# Nanobody design review: a YCII-related domain protein

The target is a YCII-related domain-containing protein from Micrococcaceae, and the sequence used may be a single domain of it. The site is a mostly helical surface with adjoining strand and loop residues.

Target sequence: MIYSLREGADRSAVMDVYPRHKAYYEEFRAAGGGLLALGPFQAPEPGLSSMGIFTSRGEAERFVAGDPFVLDGLAQPRLLEWNAVHLA

The binder is a 124-residue nanobody (VHH) whose placement on the target is initially uncertain.

Starting sequence: QVQLQESGGGLVQAGESLRLSCAASGGTSSLYLMGWFRQAPGKEREFVASIFLSTGVSYAMDFVKGRFTISRDNSKNTLYLQMNSLKPEDTAVYYCAAASEVVSPGKPEFWDYWGQGTQVTVSS

The two are predicted to dock like this:
């Protein structure tokens, strides 16, 4: 999952929504949701604000469907499947 | 062009059930997400529920959670909204919507295709 902030997204609106977003991903994980990692890019580029890694496409879809950042129209999600090699 | 046609609206008594249908045609293989909106008199169009067509993963807003269920048939050409325990406040025109990618579902302007709407009226 890749999030990009929409062109008109106000930084103060993002800051106001962030506590609901944090509560959401914490609850998602606590309920056994397949969220492995989440966070903003260190040096964001246009169209690449943050990323999340999920156990499956279905879990990523379930996450973005209820995320306050997506529901409020601040973030545009993009879902990509990738064939990852798990390295210990 | 994708065409969406709603049916199943009507007049019902409070506490009764209705099932809305939305038939999709015209290039539906490009569709990724479908959903339902509603618009009550004097109010803005309001997101109700969405479903991802490939996986069947769905979401419903809290104000209808437990009463409304979104689903689609195995062909993915028909979207349903099962509405149980209807209340007068559910009275609205219900719209089917579709998108070819993941969108912010709460914003009507991000959805690519819309039906004409079907009226649901719930009397007390």
């Amino acid at each position: 999952m890749i999030y990009s902030l929409r062109e008109g997204a106000d930084r103060s609106a993002v800051m106001d929504v962030y506590p609901r977003h944090k509560a959401y991903y914490e609850e998602f994980r606590a309920a056994g949701g397949g969220l492995l990692a989440l966070g903003p890019f260190q040096a964001p580029e246009p169209g690449l604000s943050s990323m999340g890694i999920f156990t499956s496409r279905g879990e990523a879809e379930r996450f973005v469907a209820g995320d306050p950042f997506v529901l409020d129209g601040l973030a545009q999600p993009r879902l990509l499947e990738w064939n990852a090699v798990h390295l210990a | 062009q994708v065409q969406l046609q709603e049916s199943g609206g009507g007049l019902v008594q409070a506490g009764e059930s209705l099932r809305l249908s939305c038939a999709a045609s015209g290039g539906t293989s490009s569709l990724y997400l479908m959903g339902w909106f509603r618009q009550a008199p004097g109010k803005e169009r309001e997101f109700v529920a969405s479903i991802f067509l490939s996986t069947g993963v769905s979401y419903a807003m809290d104000f209808v959670k437990g009463r409304f269920t979104i689903s689609r048939d195995n062909s993915k050409n028909t979207l349903y909204l099962q509405m149980n325990s209807l209340k007068p406040e559910d009275t609205a025109v219900y719209y089917c919507a579709a998108a070819s990618e993941v969108v912010s579902p709460g914003k009507p302007e991000f959805w690519d295709y819309w039906g004409q709407g079907t009226q649901v009226t719930v009397s007390s």

All structures and effects on binding here are computed predictions, not measurements. Numbering runs sequentially along each chain and follows no antibody convention. Each trial mutates the working design, meaning the best so far, and is compared with it.

Trial 1. With V to F at position 102, in the binder's CDR3 loop, the predicted grip on the target is looser than before. The mutation exchanges a small branched side chain for an aromatic ring. Neither version has a dependable pose, so no particular contact explains the loss.

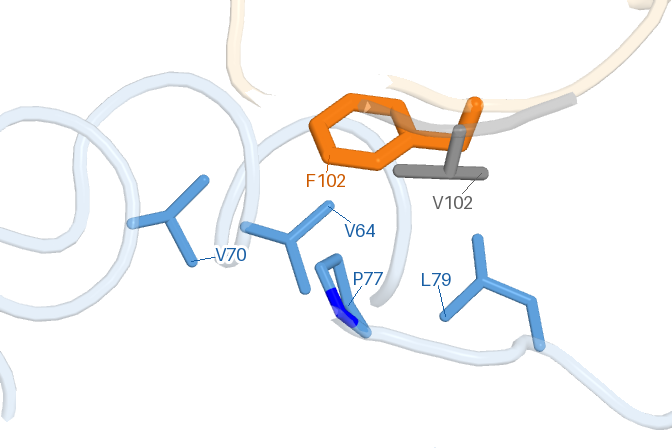
V to F at binder position 102 with target V64, V70, P77 and L79; in close-ups the old side chain is gray, the new one orange and target residues blue. Here and below, any dashes link polar atoms that lie close in one sampled model; the discussion ignores those that don't recur across predictions.

Trial 2. The sequence containing S to W at position 104, in CDR3, is predicted to bind more loosely. Tryptophan is far bulkier than serine and lacks its hydroxyl, but the binder's placement is too uncertain to say whether either difference matters.

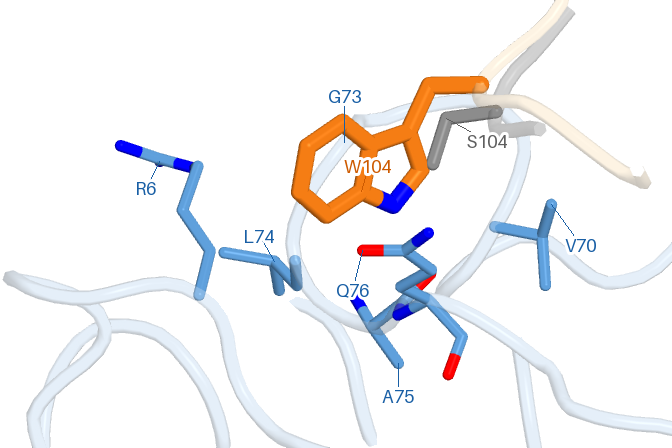
S to W at binder position 104, with target R6, V70, G73 and Q76.

Trial 3. Combining Y to N at position 59 in CDR2 with S to I at position 104 and P to V at position 105 in CDR3 sends predicted affinity down. An aromatic ring, a small polar side chain and proline's backbone constraint go at once, and their effects cannot be separated.

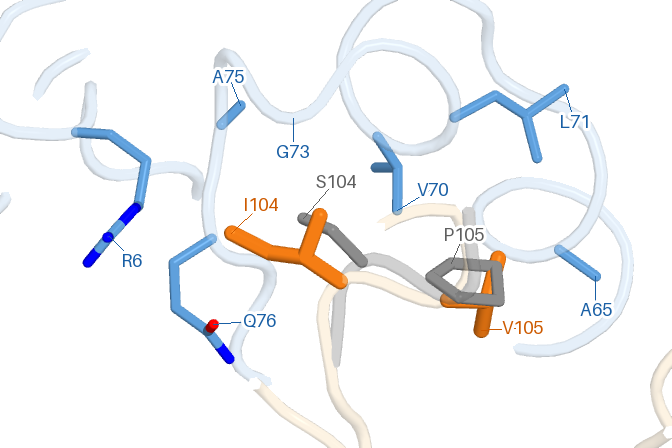
S to I at binder position 104 and P to V at 105, with target A65, V70, L71 and Q76.

Trial 4. For F to S at position 52, in CDR2, the verdict is that computed binding worsens. Losing the ring's hydrophobic surface is a plausible cause, though there is no reliable pose to confirm it.

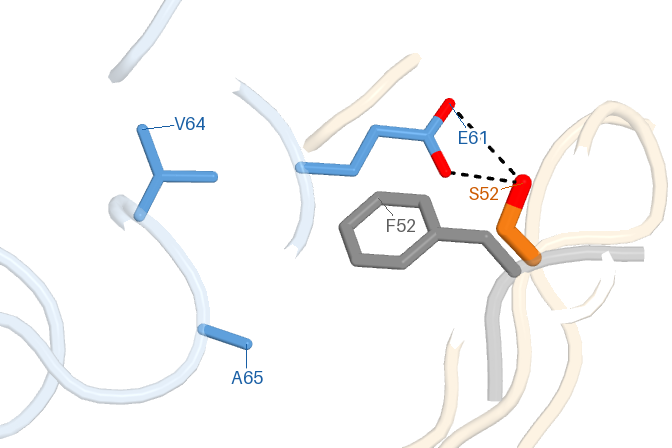
F to S at binder position 52, with target E61, V64 and A65.

Trial 5. V to L at position 57 and Y to L at position 59 in CDR2, with S to T at position 104 in CDR3, give a loss in predicted binding relative to the working design. The mutations at 57 and 104 each add a carbon, while the one at 59 removes a phenol ring. The pose stays unresolved, as does the cause.

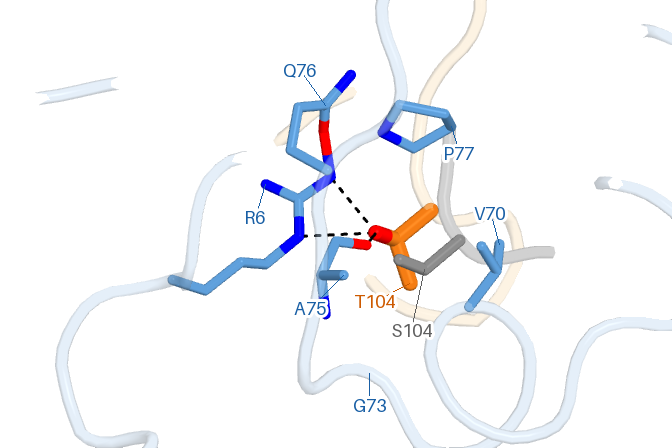
S to T at binder position 104, with target V70, G73, A75 and Q76.

Trial 6. With F to W at position 52, Y to F at position 59 and S to I at position 104 included, the binder is expected to underperform the working design. CDR2 gains a larger ring, and CDR2 and CDR3 each lose a hydroxyl. The added nonpolar surface yields no convincing placement.

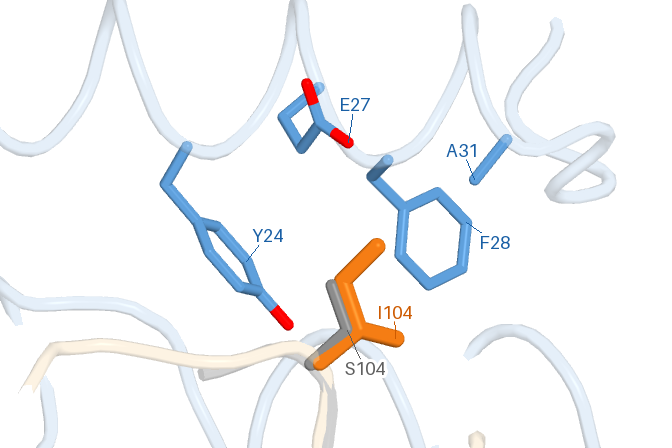
S to I at binder position 104, the old binder laid onto the new pose, with target Y24, E27, F28 and A31.

Trial 7. Changing Y to F at position 32, in CDR1, loosens the modelled grip. Only the hydroxyl is removed, which suggests that it is useful, although no partner can be assigned to it in these uncertain structures.

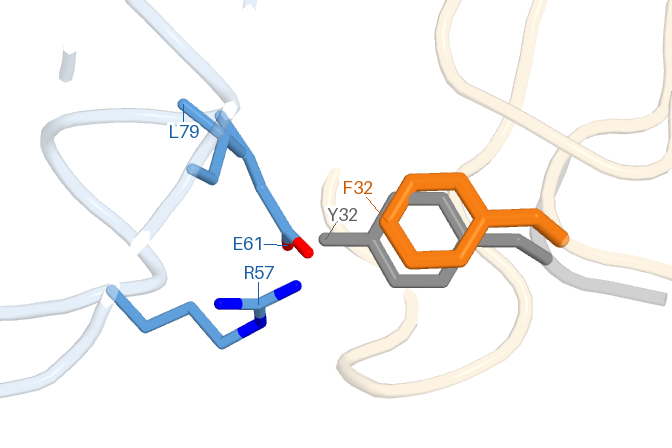
Y to F at binder position 32, with target R57, E61 and L79.

Trial 8. A sequence carrying T to I at position 55 and Y to R at position 59 in CDR2, plus K to R at position 107 in CDR3, binds more loosely in the prediction. CDR2 gains a positive charge, while position 107 keeps its own. There are no trustworthy contacts to explain the result.

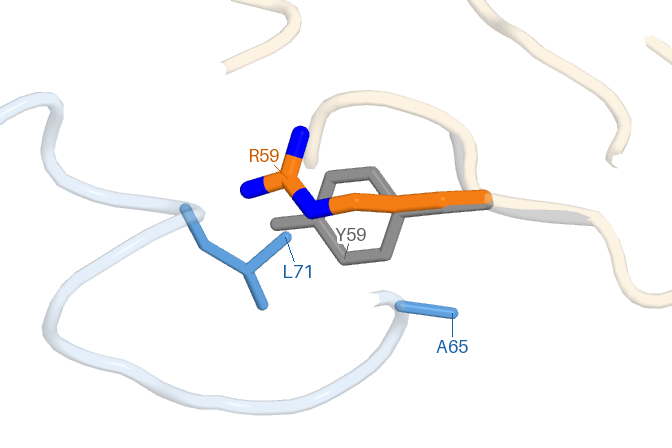
Y to R at binder position 59, the old binder laid onto the new pose, with target A65 and L71.

Trial 9. For Y to K at position 32, computed affinity is down. A flexible, positively charged side chain, like phenylalanine before it, falls short of tyrosine in CDR1, perhaps because the position needs a hydroxyl held on a rigid ring.

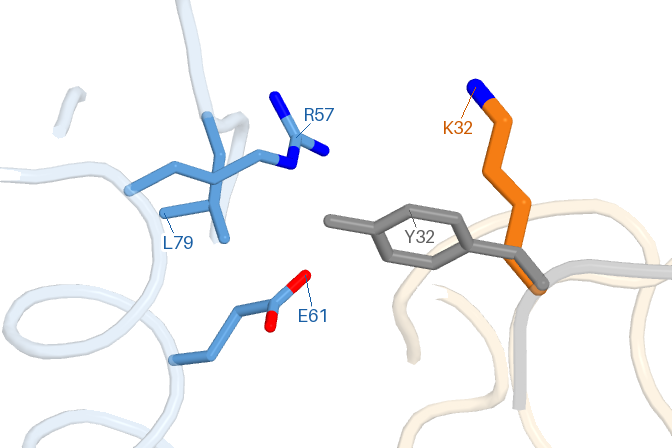
Y to K at binder position 32, with target R57, E61 and L79.

Trial 10. With S to D at position 104, predicted binding worsens. A small acid and a large aromatic have now each lost to serine at this CDR3 position, with no firm pose to show why. The starting sequence remains the working design.

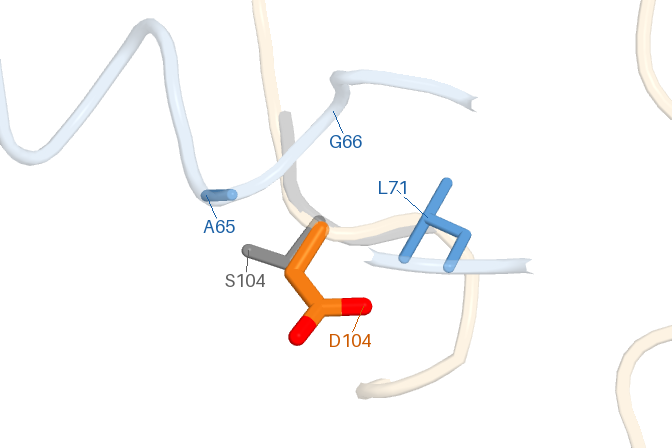
S to D at binder position 104, the old binder laid onto the new pose, with target A65, G66 and L71.

Trial 11. S to D at position 54, in CDR2, brings a gain in predicted binding over the working design and is carried forward. Where the serine version could not be placed reliably, D54 forms a salt bridge with target R57. It also lies near the like charge of target E61, so the attraction presumably outweighs that repulsion and helps locate the loop on the helix.

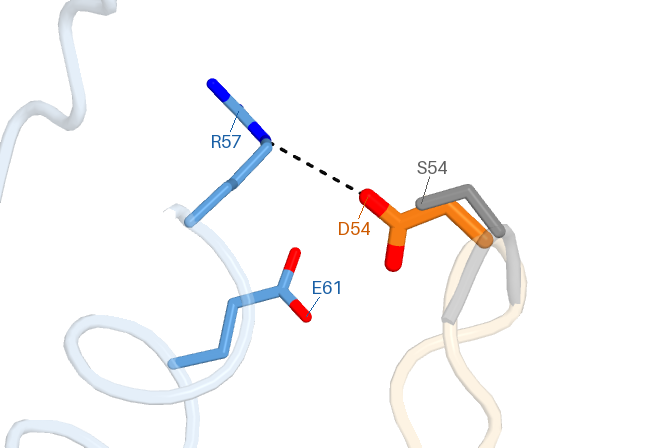
S to D at binder position 54, with target R57 and E61.

Trial 12. Carrying F to Q at position 52 in CDR2, with S to E at position 104 and G to N at position 106 in CDR3, the binder is expected to fall far behind the working design. Beforehand, binder F52 rests against target E61, and binder G106 grazes target L71. Binder S104 lies against target V70 and hydrogen-bonds to the backbone of V70 and A75. The variant has no dependable pose. Glutamate cannot ordinarily donate a hydrogen bond as serine does, but any of the three mutations could be responsible.

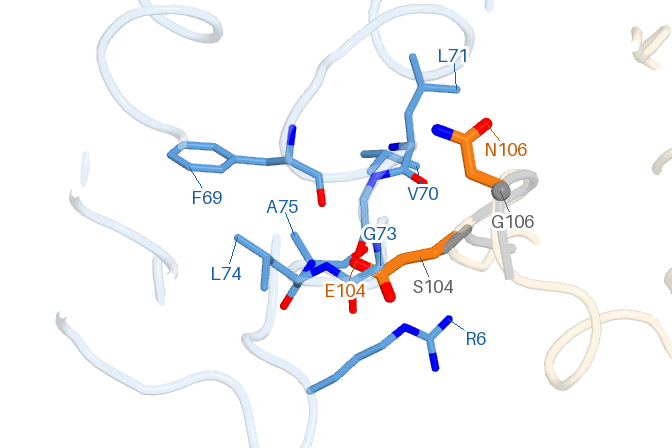
S to E at binder position 104 and G to N at 106, the variant laid onto the earlier pose, with target V70, L71, D72 and A75.

Trial 13. With Y to E at position 32, D to S at position 54 and F to Y at position 110, one mutation in each CDR, the predicted grip is far looser. In the working design, Y32 hydrogen-bonds to target R57 and E61, D54 pairs with target R57, and F110 leans on target R6. Afterwards the placement is uncertain again. Undoing trial 11 probably contributes, and a glutamate near target E61 may add repulsion, but this trial isolates neither effect.

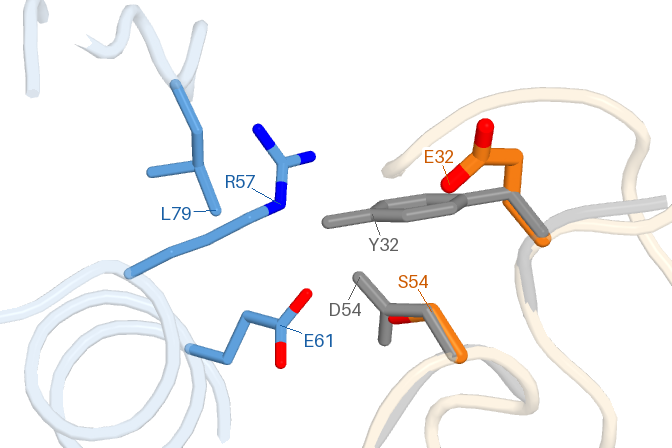
Y to E at binder position 32 and D to S at 54, with target R57, E61 and L79.

Trial 14. The sequence containing G to E at position 106, in CDR3, is predicted to bind far more loosely. The glycine only brushes target L71, yet the glutamate variant loses its defined pose. So slight a contact does not explain so large a loss. The loop may need glycine's backbone freedom, or a charge may be unwelcome beside the leucine.

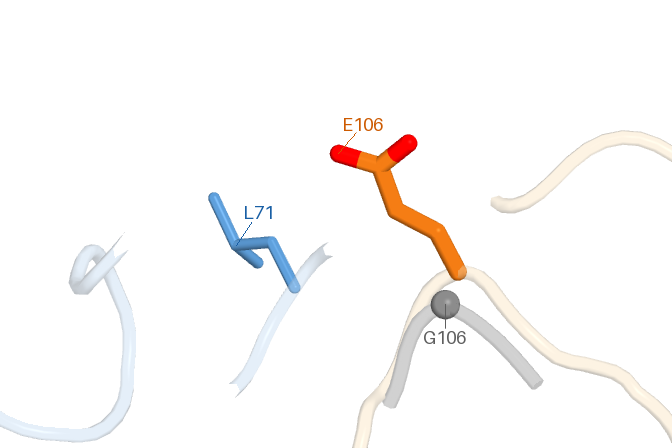
G to E at binder position 106, with target L71.

Trial 15. F to L at position 110, in CDR3, sends predicted affinity sharply up, and L110 joins D54 in the working design. The phenylalanine lies against target R6, whereas the leucine just reaches target Q76. Elsewhere, binder framework residue M61 gains packing with target L71, binder V102 leaves target L79, and binder S104 loses its hydrogen bond to the target A75 backbone. Leucine's own contact hardly accounts for the gain, so the smaller side chain may act by letting the binder seat differently.

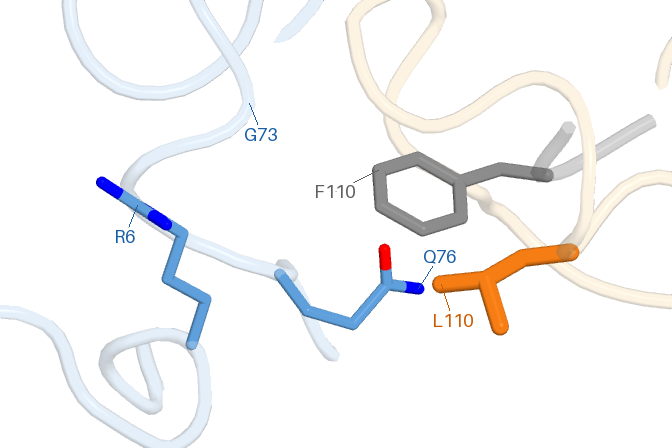
F to L at binder position 110, with target R6, G73 and Q76.

Trial 16. For V to A at position 57 in CDR2, with V to F at position 102 and P to N at position 105 in CDR3, the verdict is improved predicted binding, and all three are kept. Binder position 57 moves from target E61 and R62 to G58. Binder V102 touches target P77 and makes a backbone hydrogen bond to Q76, while F102 spreads across target V64, A65, V70 and P77, a nonpolar patch suited to a ring. Binder position 105 trades packing against target V70 and L71 for a hydrogen bond to the A65 backbone. The pose also shifts, bringing binder F52 against target A65 and binder T55 against target R57 and G58. Binder F47 and Y59 leave target L71, and binder S104 loses a backbone hydrogen bond to target Q76. No single mutation can take the credit. F102 alone loses in trial 1, so any benefit from it probably depends on the other changes.

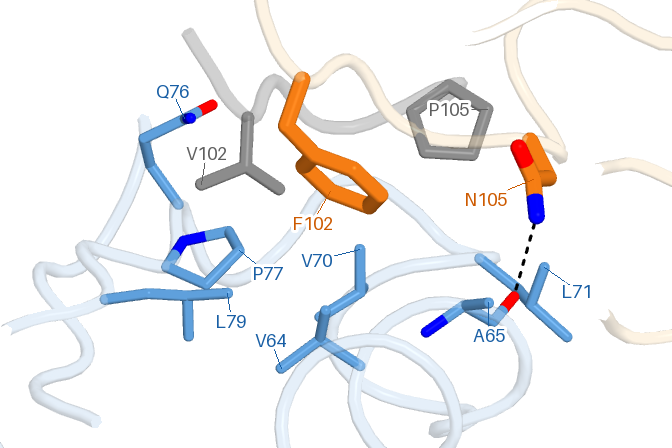
V to F at binder position 102 and P to N at 105, with target V64, A65, V70, L71 and P77.

The best design overall comes from trial 16 and differs from the start by D54, A57, F102, N105 and L110. Its predicted binding is far better than that of the starting sequence, though confidence in the modelled interface is only moderate.

Final sequence: QVQLQESGGGLVQAGESLRLSCAASGGTSSLYLMGWFRQAPGKEREFVASIFLDTGASYAMDFVKGRFTISRDNSKNTLYLQMNSLKPEDTAVYYCAAASEFVSNGKPELWDYWGQGTQVTVSS

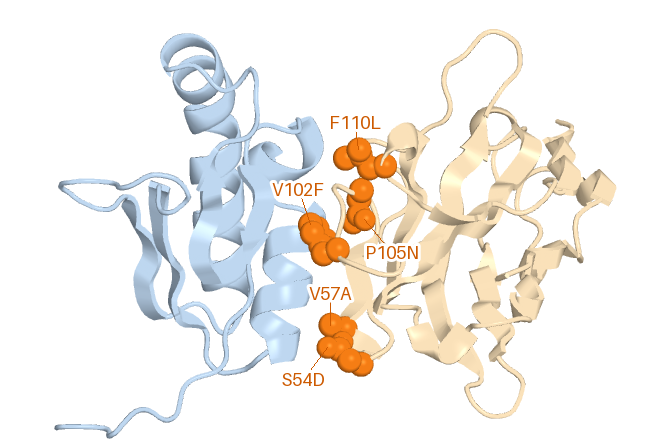
The whole final complex, with the target pale blue, the binder pale orange and side chains that differ from the start as orange spheres.

The predictions favor a binder that serves two neighboring surfaces. At the target's charged R57 and E61, they favor an aspartate at binder position 54 to pair with R57, and a tyrosine at 32 to hydrogen-bond to both. Binder T55 adds a hydrogen bond to target E61, and the binder's small A57 sits against target G58. Aromatic binder residues continue along the helix, with F52 on target E61 and A65, and Y59 on target A65 and G66.

On the nonpolar surface, the favored design places a ring at binder position 102 across target V64, A65, V70 and P77, and hydrophobic binder M61 against target L71. Small polar side chains reach the target's backbone, with binder S104 bonding to V70 and L71, and binder N105 to A65. In the binder, A57, F102 and N105 are supported only as a set, whereas leucine is preferred to phenylalanine at 110 in a direct comparison. The predictions argue against replacing binder Y32, shrinking F52 to serine, giving up D54, putting bulk or an acid at 104, or exchanging G106 for glutamate.